The surface we are looking at belongs to a putative methyltransferase from the Bacteroidota/Chlorobiota group. It consists of a helix, a short loop and the strand that follows, and our binder, a nanobody, covers it mainly with CDR2 and CDR3. Every structure here is computed, and each change in binding reflects how a prediction model rates that variant's interface, with nothing measured.

Here is the target: MLRSHTFAFMSDLPNWRDNLRREGGHWDDGRWYDIHLERRLPQAVPMLEELAMALPPLPPGATVCDLACGTGNAAATVLDAYPQVELVLLDEDPDLLSIAHEKVGQLTRNAEPLQVAVPSDGAPLPGGPYDLVVASLALHAIVGHEVDPAEAESRYELLFRSVLEPLRPGGHCLIGDHVGTLPLYPQLKAMERAGFTEVDCAWRQDDFFVAGGRKSP

And here is our starting nanobody: EVQLLESGGGEVQPGGSLRLSCAASGFTFSKSVMSWYRQAPGKQREWVSTIFKSGVIMYAESVKGRFTISRDNAKNTLYLQMSSLRAEDTAVYYCATDTEGGGGFREDDYDYWGQGTLVTVKP

A model of the two together, with the target as the first chain:
């Protein structure tokens, strides 16, 4: 294992800053994603812990979507708190889905992988209805990094509309992410404009946050 | 009564191909998760491939690119097309189903198993 990896600013460390992006580099290699997450984004672990503490009550059999699930860290977090939920693991990348399913499959038989691109035009997420949609380190990448703030706000609003539609009445959306193109307050405003109520931030440290909203009962 | 019956095993040269079939009855095939497992002599049974209700397909790393799982819901039959076979692929191959859950990689999540079909790849 690479536990002795030296974190240094030496010329022989090729493009280590670029490897912290989700695009390109070893972030795209699902076998190494979790290892590099802990070493390169240390606030991601506390964020997942805060996401766990912000989870709404979920009765046995509640249906939870891990939106753009990656290697399944958010799904695993939900399972640790609520082992009897039914999971939908949603991602477009089949290699990430396989890793996520293997990870959560050690804990539950009730995880269904769903290979789709996340809708960004307001179309409903497939695989519902859901009691909870959770997303970890996903929305900033779906919205993109090279858009102006007004376009970013529009993309967040459409994304939140896609999430809201398949939620059951009283269902929740819970996000663990970092700010990117759009600061947190405008993201929360986009969630409200999409139709969520009870929109709030549960935790914030530097650029990382946990926030969410609810579909009306 | 749930029944799974594998066929198509046999002896093959290295680099060769075989197609395994698993005829299923006694449950709603189209709403079930179907998997292939294999057990080499003296080893634990290991996962090979799964096809989920959604149509998502997953493979063990050792067979990715060489094996293709598929299902025919009209015939209630699961298939495993094996190509580029190697000596390490020699095993009894089993199909299995999880009729009530979402399946997975855990052997004990599968409620029903076939009797198996032997595949031998000559050295």
């Amino acid at each position: 294992m690479l536990r002795s990896h030296t974190f240094a600013f030496m010329s022989d460390l090729p493009n280590w800053r670029d490897n912290l992006r989700r695009e390109g580099g070893h972030w795209d290699d699902g076998r190494w994603y979790d290892i590099h997450l802990e070493r390169r984004l240390p606030q991601a672990v506390p964020m997942l812990e805060e996401l766990a503490m912000a989870l709404p009550p979920l009765p046995p059999g509640a249906t939870v979507c891990d939106l753009a699930c990656g290697t399944g860290n958010a799904a695993a977090t939900v399972l640790d708190a609520y082992p009897q939920v039914e999971l939908v693991l949603l991602d477009e990348d089949p290699d990430l889905l396989s890793i996520a399913h293997e990870k959560v499959g050690q804990l539950t038989r009730n995880a269904e992988p769903l290979q789709v691109a996340v809708p960004s035009d307001g179309a409903p997420l497939p695989g519902g209805p859901y009691d909870l949609v959770v997303a970890s380190l996903a929305l900033h990448a779906i919205v993109g990094h090279e858009v102006d703030p007004a376009e970013a706000e529009s993309r967040y609003e459409l994304l939140f509309r896609s999430v809201l539609e398949p939620l059951r009445p009283g269902g929740h959306c819970l996000i663990g992410d970092h700010v990117g193109t759009l600061p947190l307050y405008p993201q929360l405003k986009a969630m409200e404009r999409a139709g969520f109520t009870e929109v709030d931030c549960a935790w914030r440290q530097d650029d990382f946050f946990v926030a969410g909203g609810r579909k009306s009962p | 009564e749930v029944q799974l019956l594998e066929s198509g095993g046999g002896e093959v040269q290295p680099g060769g191909s075989l197609r395994l079939s698993c005829a299923a009855s006694g449950f709603t095939f189209s709403k079930s998760v179907m998997s292939w497992y294999r057990q080499a002599p003296g080893k634990q049974r290991e996962w090979v491939s799964t096809i989920f209700k959604s149509g998502v397909i997953m493979y063990a790393e050792s067979v990715k690119g060489r094996f293709t799982i598929s299902r025919d819901n009209a015939k209630n039959t699961l298939y495993l097309q094996m190509s580029s076979l190697r000596a390490e692929d020699t095993a009894v191959y089993y199909c299995a189903t999880d009729t009530e859950g979402g399946g997975g990689f855990r052997e004990d999540d599968y409620d029903y198993w076939g009797q198996g079909t032997l595949v031998t790849v000559k050295p």

We number each chain sequentially, without an antibody scheme. Each step makes swaps in the best design so far, which we call the parent sequence.

## Step 1: F52L

We begin in CDR2, where leucine replaces Phe52, a ring resting against the target's His101 and Pro113. Predicted affinity is far lower, so we keep phenylalanine. The model cannot place the variant reliably, but a broad, flat ring probably spans helix and strand better than a smaller, branched side chain.

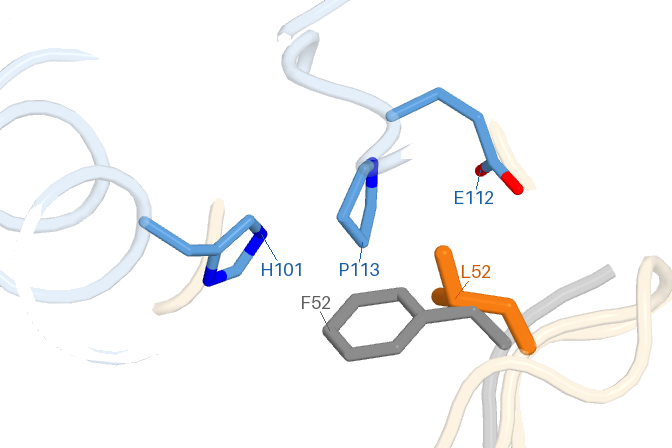
F52L overlaid on the parent's pose, with the old side chain gray, the new one orange, and target His101, Glu112 and Pro113 blue. The close-ups each come from a single predicted structure, whose polar contacts are dashed; some don't hold up in repeat predictions, and the text doesn't count them.

## Step 2: R106H

In CDR3, Arg106 hydrogen-bonds to the backbone of target Gly105. Swapping it for histidine is expected to reduce affinity, and the parent sequence stays. No dependable pose emerges; histidine may be too short to reach the end of the helix.

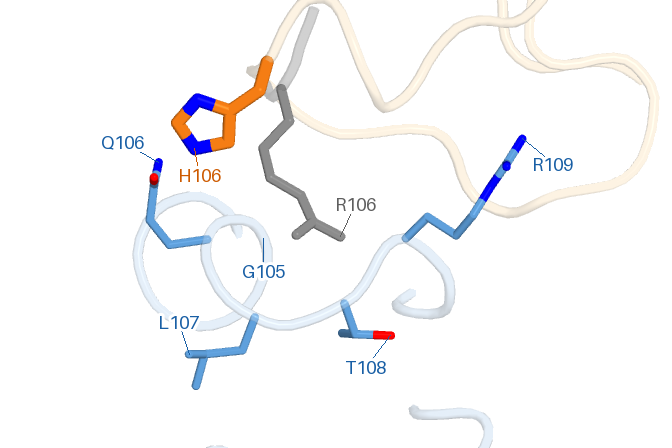
R106H overlaid on the parent's pose, beside target residues Gly105 through Arg109.

## Step 3: F52L/G102R/G103R

Now the Phe52 swap is joined by arginines at CDR3's Gly102 and Gly103, which both bond backbone to backbone with target Arg109. This variant comes out far behind in the prediction, with its placement uncertain. Positive charge near that target arginine could hurt, but F52L alone was already costly.

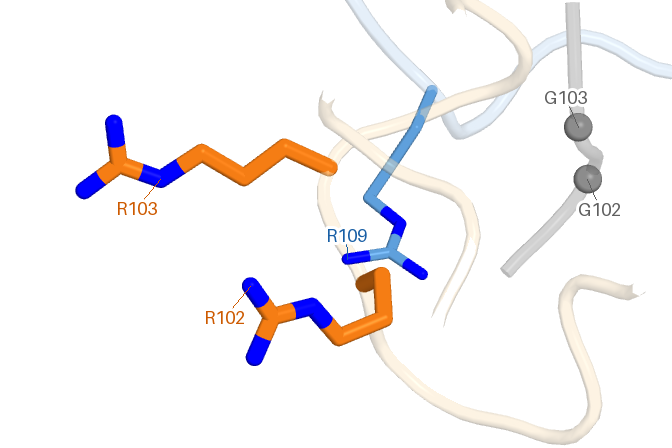
G102R and G103R superimposed on the parent's pose near target Arg109.

## Step 4: G101D/G103S

Aspartate replaces the binder's Gly101, which only grazes target Arg109 and Asn110, while serine replaces its backbone-bonding Gly103. Predicted binding is much weaker. We have no trustworthy geometry to inspect, though this loop may need backbone angles that glycine adopts most easily.

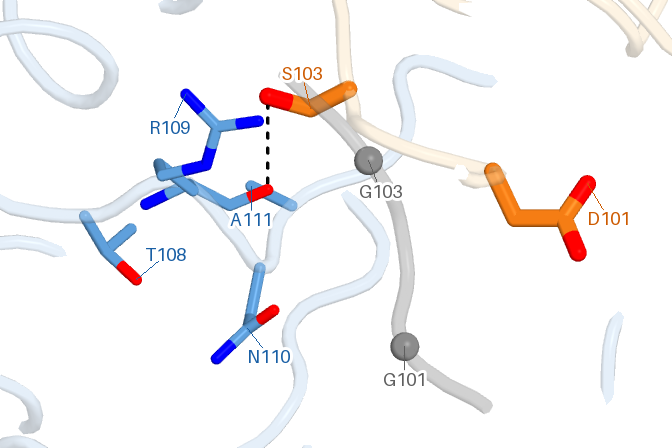
G101D and G103S with target residues Thr108 through Ala111.

## Step 5: G102Y/G103F

Here both glycines that pair with the backbone of target Arg109 become aromatic. The result is far inferior by the score, and the model settles on no clear arrangement. Bulky rings plausibly keep the two backbones apart.

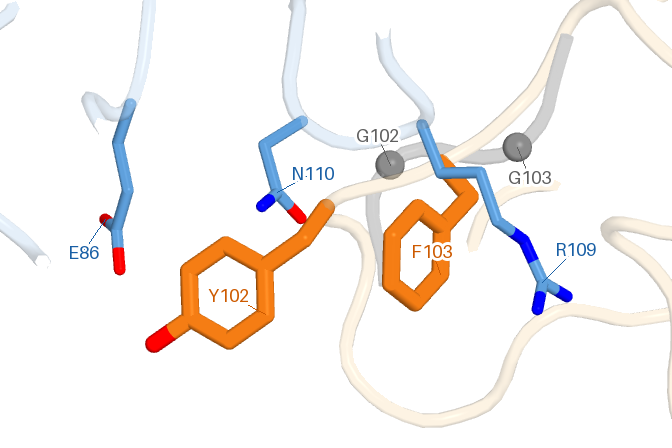
G102Y and G103F alongside target Glu86, Arg109 and Asn110.

## Step 6: V56L/D111G

The binder's Val56, lying along target Pro113, Leu114 and Gln115, becomes leucine, and its Asp111, salt-bridged to target Arg109, becomes glycine. Predicted affinity is much lower, so our starting design remains the parent sequence. Without a reliable pose or separate swaps, we cannot distinguish crowding at the strand from loss of the charge pair.

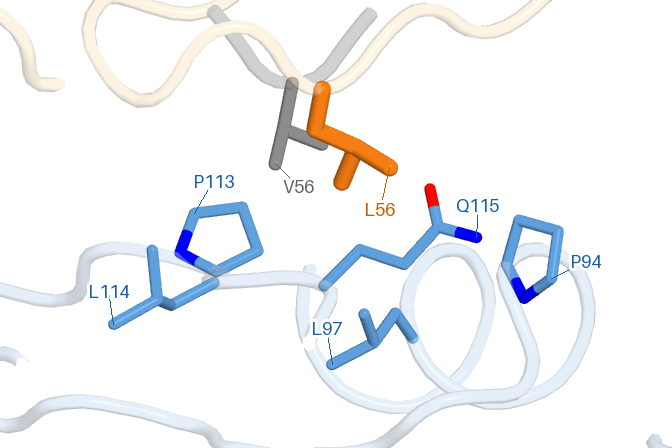
V56L among target Pro94, Leu97, Pro113, Leu114 and Gln115.

## Step 7: D98A

Asp98 in CDR3 also forms a salt bridge with target Arg109. Trimming it to alanine is expected to enhance affinity, and this becomes the parent sequence.

Alanine hardly reaches that arginine, but the backbone of the binder's Glu100 now hydrogen-bonds to it. Perhaps the aspartate was redundant among nearby acids, and removing it lets the loop settle differently. A salt bridge need not repay the cost of taking its charges out of water.

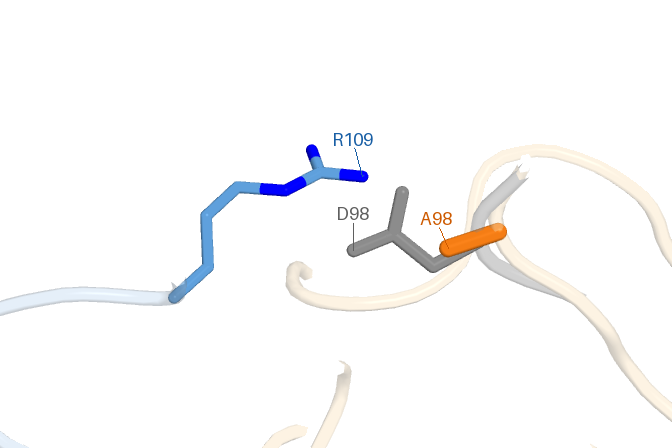
D98A next to target Arg109.

## Step 8: M58L

Back in CDR2, leucine replaces Met58, which nestles among target Leu97, Ser98, His101 and Pro113. The variant falls far behind in the prediction, and we discard it. Its pose is unresolved, but both residues are hydrophobic, so shape is the likely issue: leucine branches and has less reach.

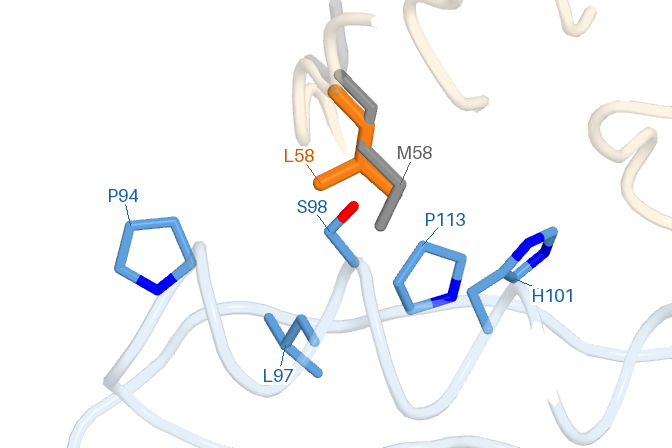
M58L with target Pro94, Leu97, Ser98, His101 and Pro113.

## Step 9: M58F/F105H/R106Y

That same methionine now becomes phenylalanine. In CDR3, histidine replaces Phe105, which leans on target Glu102, and tyrosine replaces Arg106, which bonds to the backbone of target Gly105 and Gln106. Predicted binding is stronger, and we carry all three swaps forward.

The pose shifts. Phe58 and His105 keep their predecessors' partners, while Tyr106 lies along the helix and bonds to the backbone of target Glu102 and Gln106. The binder's Lys64 gains a salt bridge to target Asp95, and its Lys53 loses a backbone bond to target Glu112. Target Arg109 trades bonds with binder Glu100 and Asp111 for bonds with Gly101 and Asp109. The rings may fit the helix better, but no single swap can take the credit.

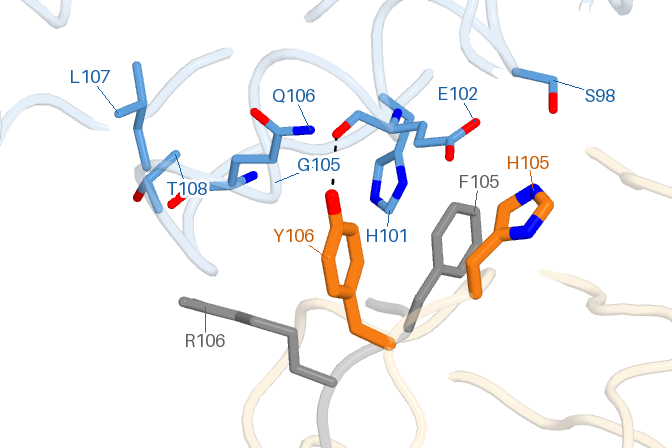
F105H and R106Y with target residues including His101, Glu102, Gly105 and Gln106.

## Step 10: F58L/H105K/D109Q

We put leucine at Phe58, between the target's helix and strand, and lysine at His105, against target Glu102. Glutamine replaces the binder's Asp109, a charge partner of target Arg109. By the score this is greatly inferior, so the parent sequence stands.

Lys105 gains a salt bridge to target Glu102, but Gln109 loses the one aspartate made, and Tyr106 loses its bond to target Gln106. Leu58 retains only target Ser98. That lost packing is a likely contributor, given step 8.

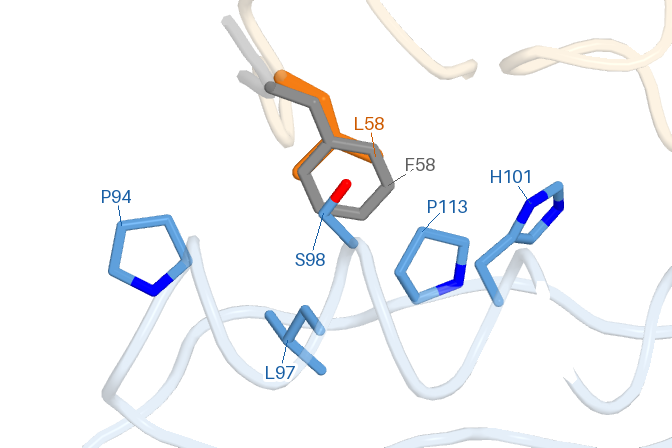
F58L facing target Pro94, Leu97, Ser98, His101 and Pro113.

## Step 11: H105R/Y106R

Two CDR3 residues become arginine: His105, touching target Glu102, and Tyr106, bonded to the helix backbone. The pair comes out ahead in the prediction and gives us a new parent sequence.

Again the pose moves. Arg105 stretches across target His101, Glu102 and Gly105, hydrogen-bonding to His101 and to the backbones of Ser98 and Gly105. Arg106 rests on target Gln106, Leu107 and Thr108. The backbone of binder Gly103 gains bonds to target His101, Arg109 and Ala111, although that arginine loses its bond to binder Gly101 and its salt bridge to Asp109. The benefit may come from reseating the whole loop.

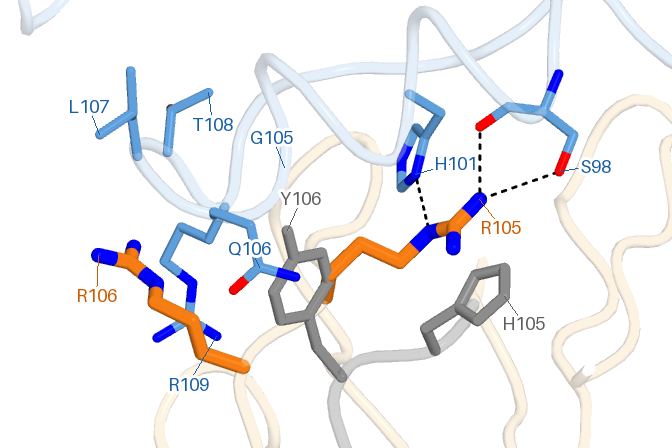
H105R and Y106R beside target Ser98, His101 and Gly105 through Arg109.

## Step 12: F52Y/F58L/R105K

The binder's Phe52 and Phe58, which share target His101 and Pro113, become tyrosine and leucine, and its helix-spanning Arg105 becomes lysine. Predicted affinity is far lower, and no convincing pose remains. Leucine at 58 is again suspect, though the added hydroxyl or the lost guanidinium group could also matter.

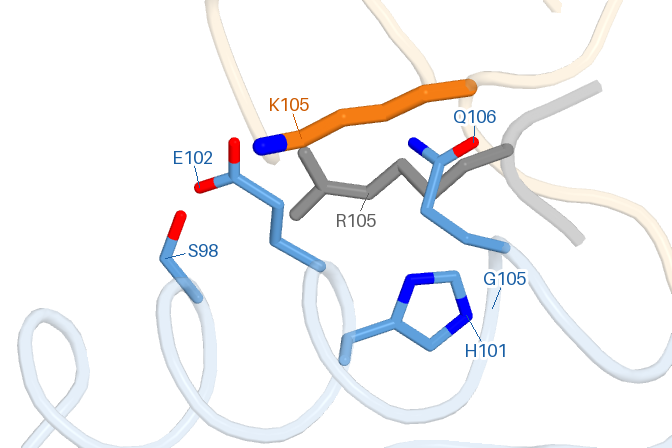
R105K overlaid on the parent's pose, with target Ser98, His101, Glu102, Gly105 and Gln106.

## Step 13: V56L/F58Y/G103L

Next we enlarge three binder residues: Val56 on the target's strand, Phe58 against its helix, and Gly103 beside its loop. Together these swaps are expected to reduce affinity sharply. The model gives no secure placement, so crowding is only a guess.

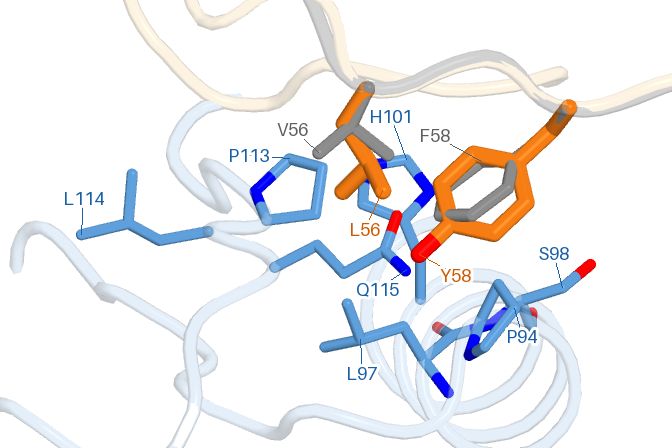
V56L and F58Y superimposed on the parent's pose, near target Leu97, His101 and Pro113 through Gln115.

## Step 14: G103F

This time we change only Gly103, whose backbone bonds to target His101, Arg109 and Ala111. With phenylalanine there, predicted binding is much weaker.

The ring contacts target Arg109 and Ala111, but of glycine's hydrogen bonds only that to Arg109 survives. The binder's Arg105 also slips off target His101 and Gly105, though it gains a salt bridge to Glu102, and binder Arg106 picks up a backbone bond to target Gly105. The added bulk seems to disrupt the loop's close fit.

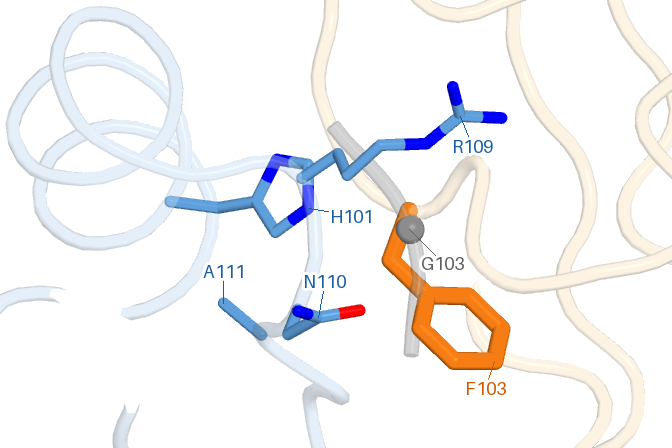
G103F with target His101, Arg109, Asn110 and Ala111.

## Step 15: F52L/G103L

Leucine replaces both Phe52, against target His101 and Pro113, and Gly103, against the target's loop. The variant lands far behind in the prediction, and we retain the parent sequence. There is no reliable pose to read, but changing either position alone has already been costly.

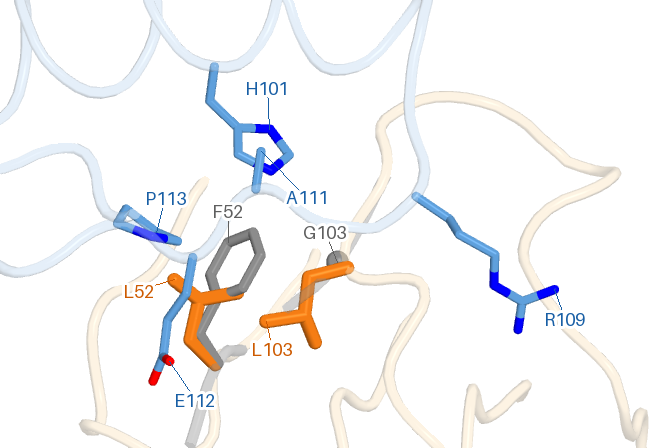
F52L and G103L overlaid on the parent's pose, with target His101, Arg109 and Ala111 through Pro113.

## What this target wants

Our best design comes from step 11 and differs from the start by M58F/D98A/F105R, since position 106 has returned to arginine. Its predicted affinity is far higher than at the start, and the model is confident in its interface.

Here is its sequence: EVQLLESGGGEVQPGGSLRLSCAASGFTFSKSVMSWYRQAPGKQREWVSTIFKSGVIFYAESVKGRFTISRDNAKNTLYLQMSSLRAEDTAVYYCATATEGGGGRREDDYDYWGQGTLVTVKP

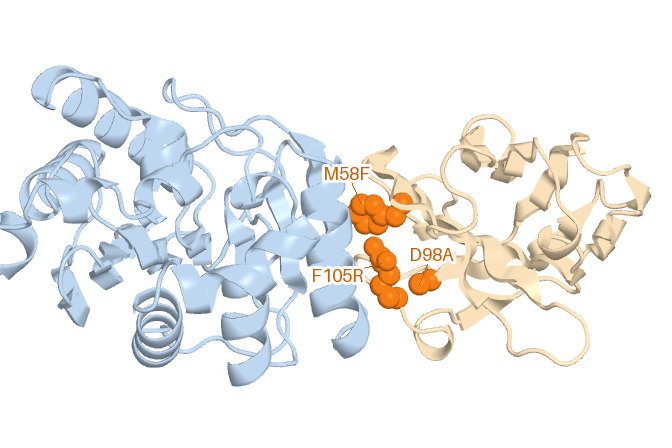
The final complex, with the target pale blue, the binder pale orange, and side chains that differ from the start as orange spheres.

In CDR2, the predictions favor phenylalanines at 52 and 58 over target His101 and Pro113. Beside them, the binder's Val56 and Ser54 hold the strand, while framework Lys64 pairs with target Asp95.

In CDR3, they favor glycines at 102 and especially 103, which let the backbone meet the target's loop. Long arginines at 105 and 106 cover the helix and its end, although these were selected together. The binder's Asp109 and Asp111 attend to target Arg109, while position 98 fares better as alanine.

The predictions argue against leucine at binder positions 52 and 58, histidine at 106, and side chains in the glycine run. Check shape and backbone fit first, because here an added salt bridge does not rescue the variants that lose them.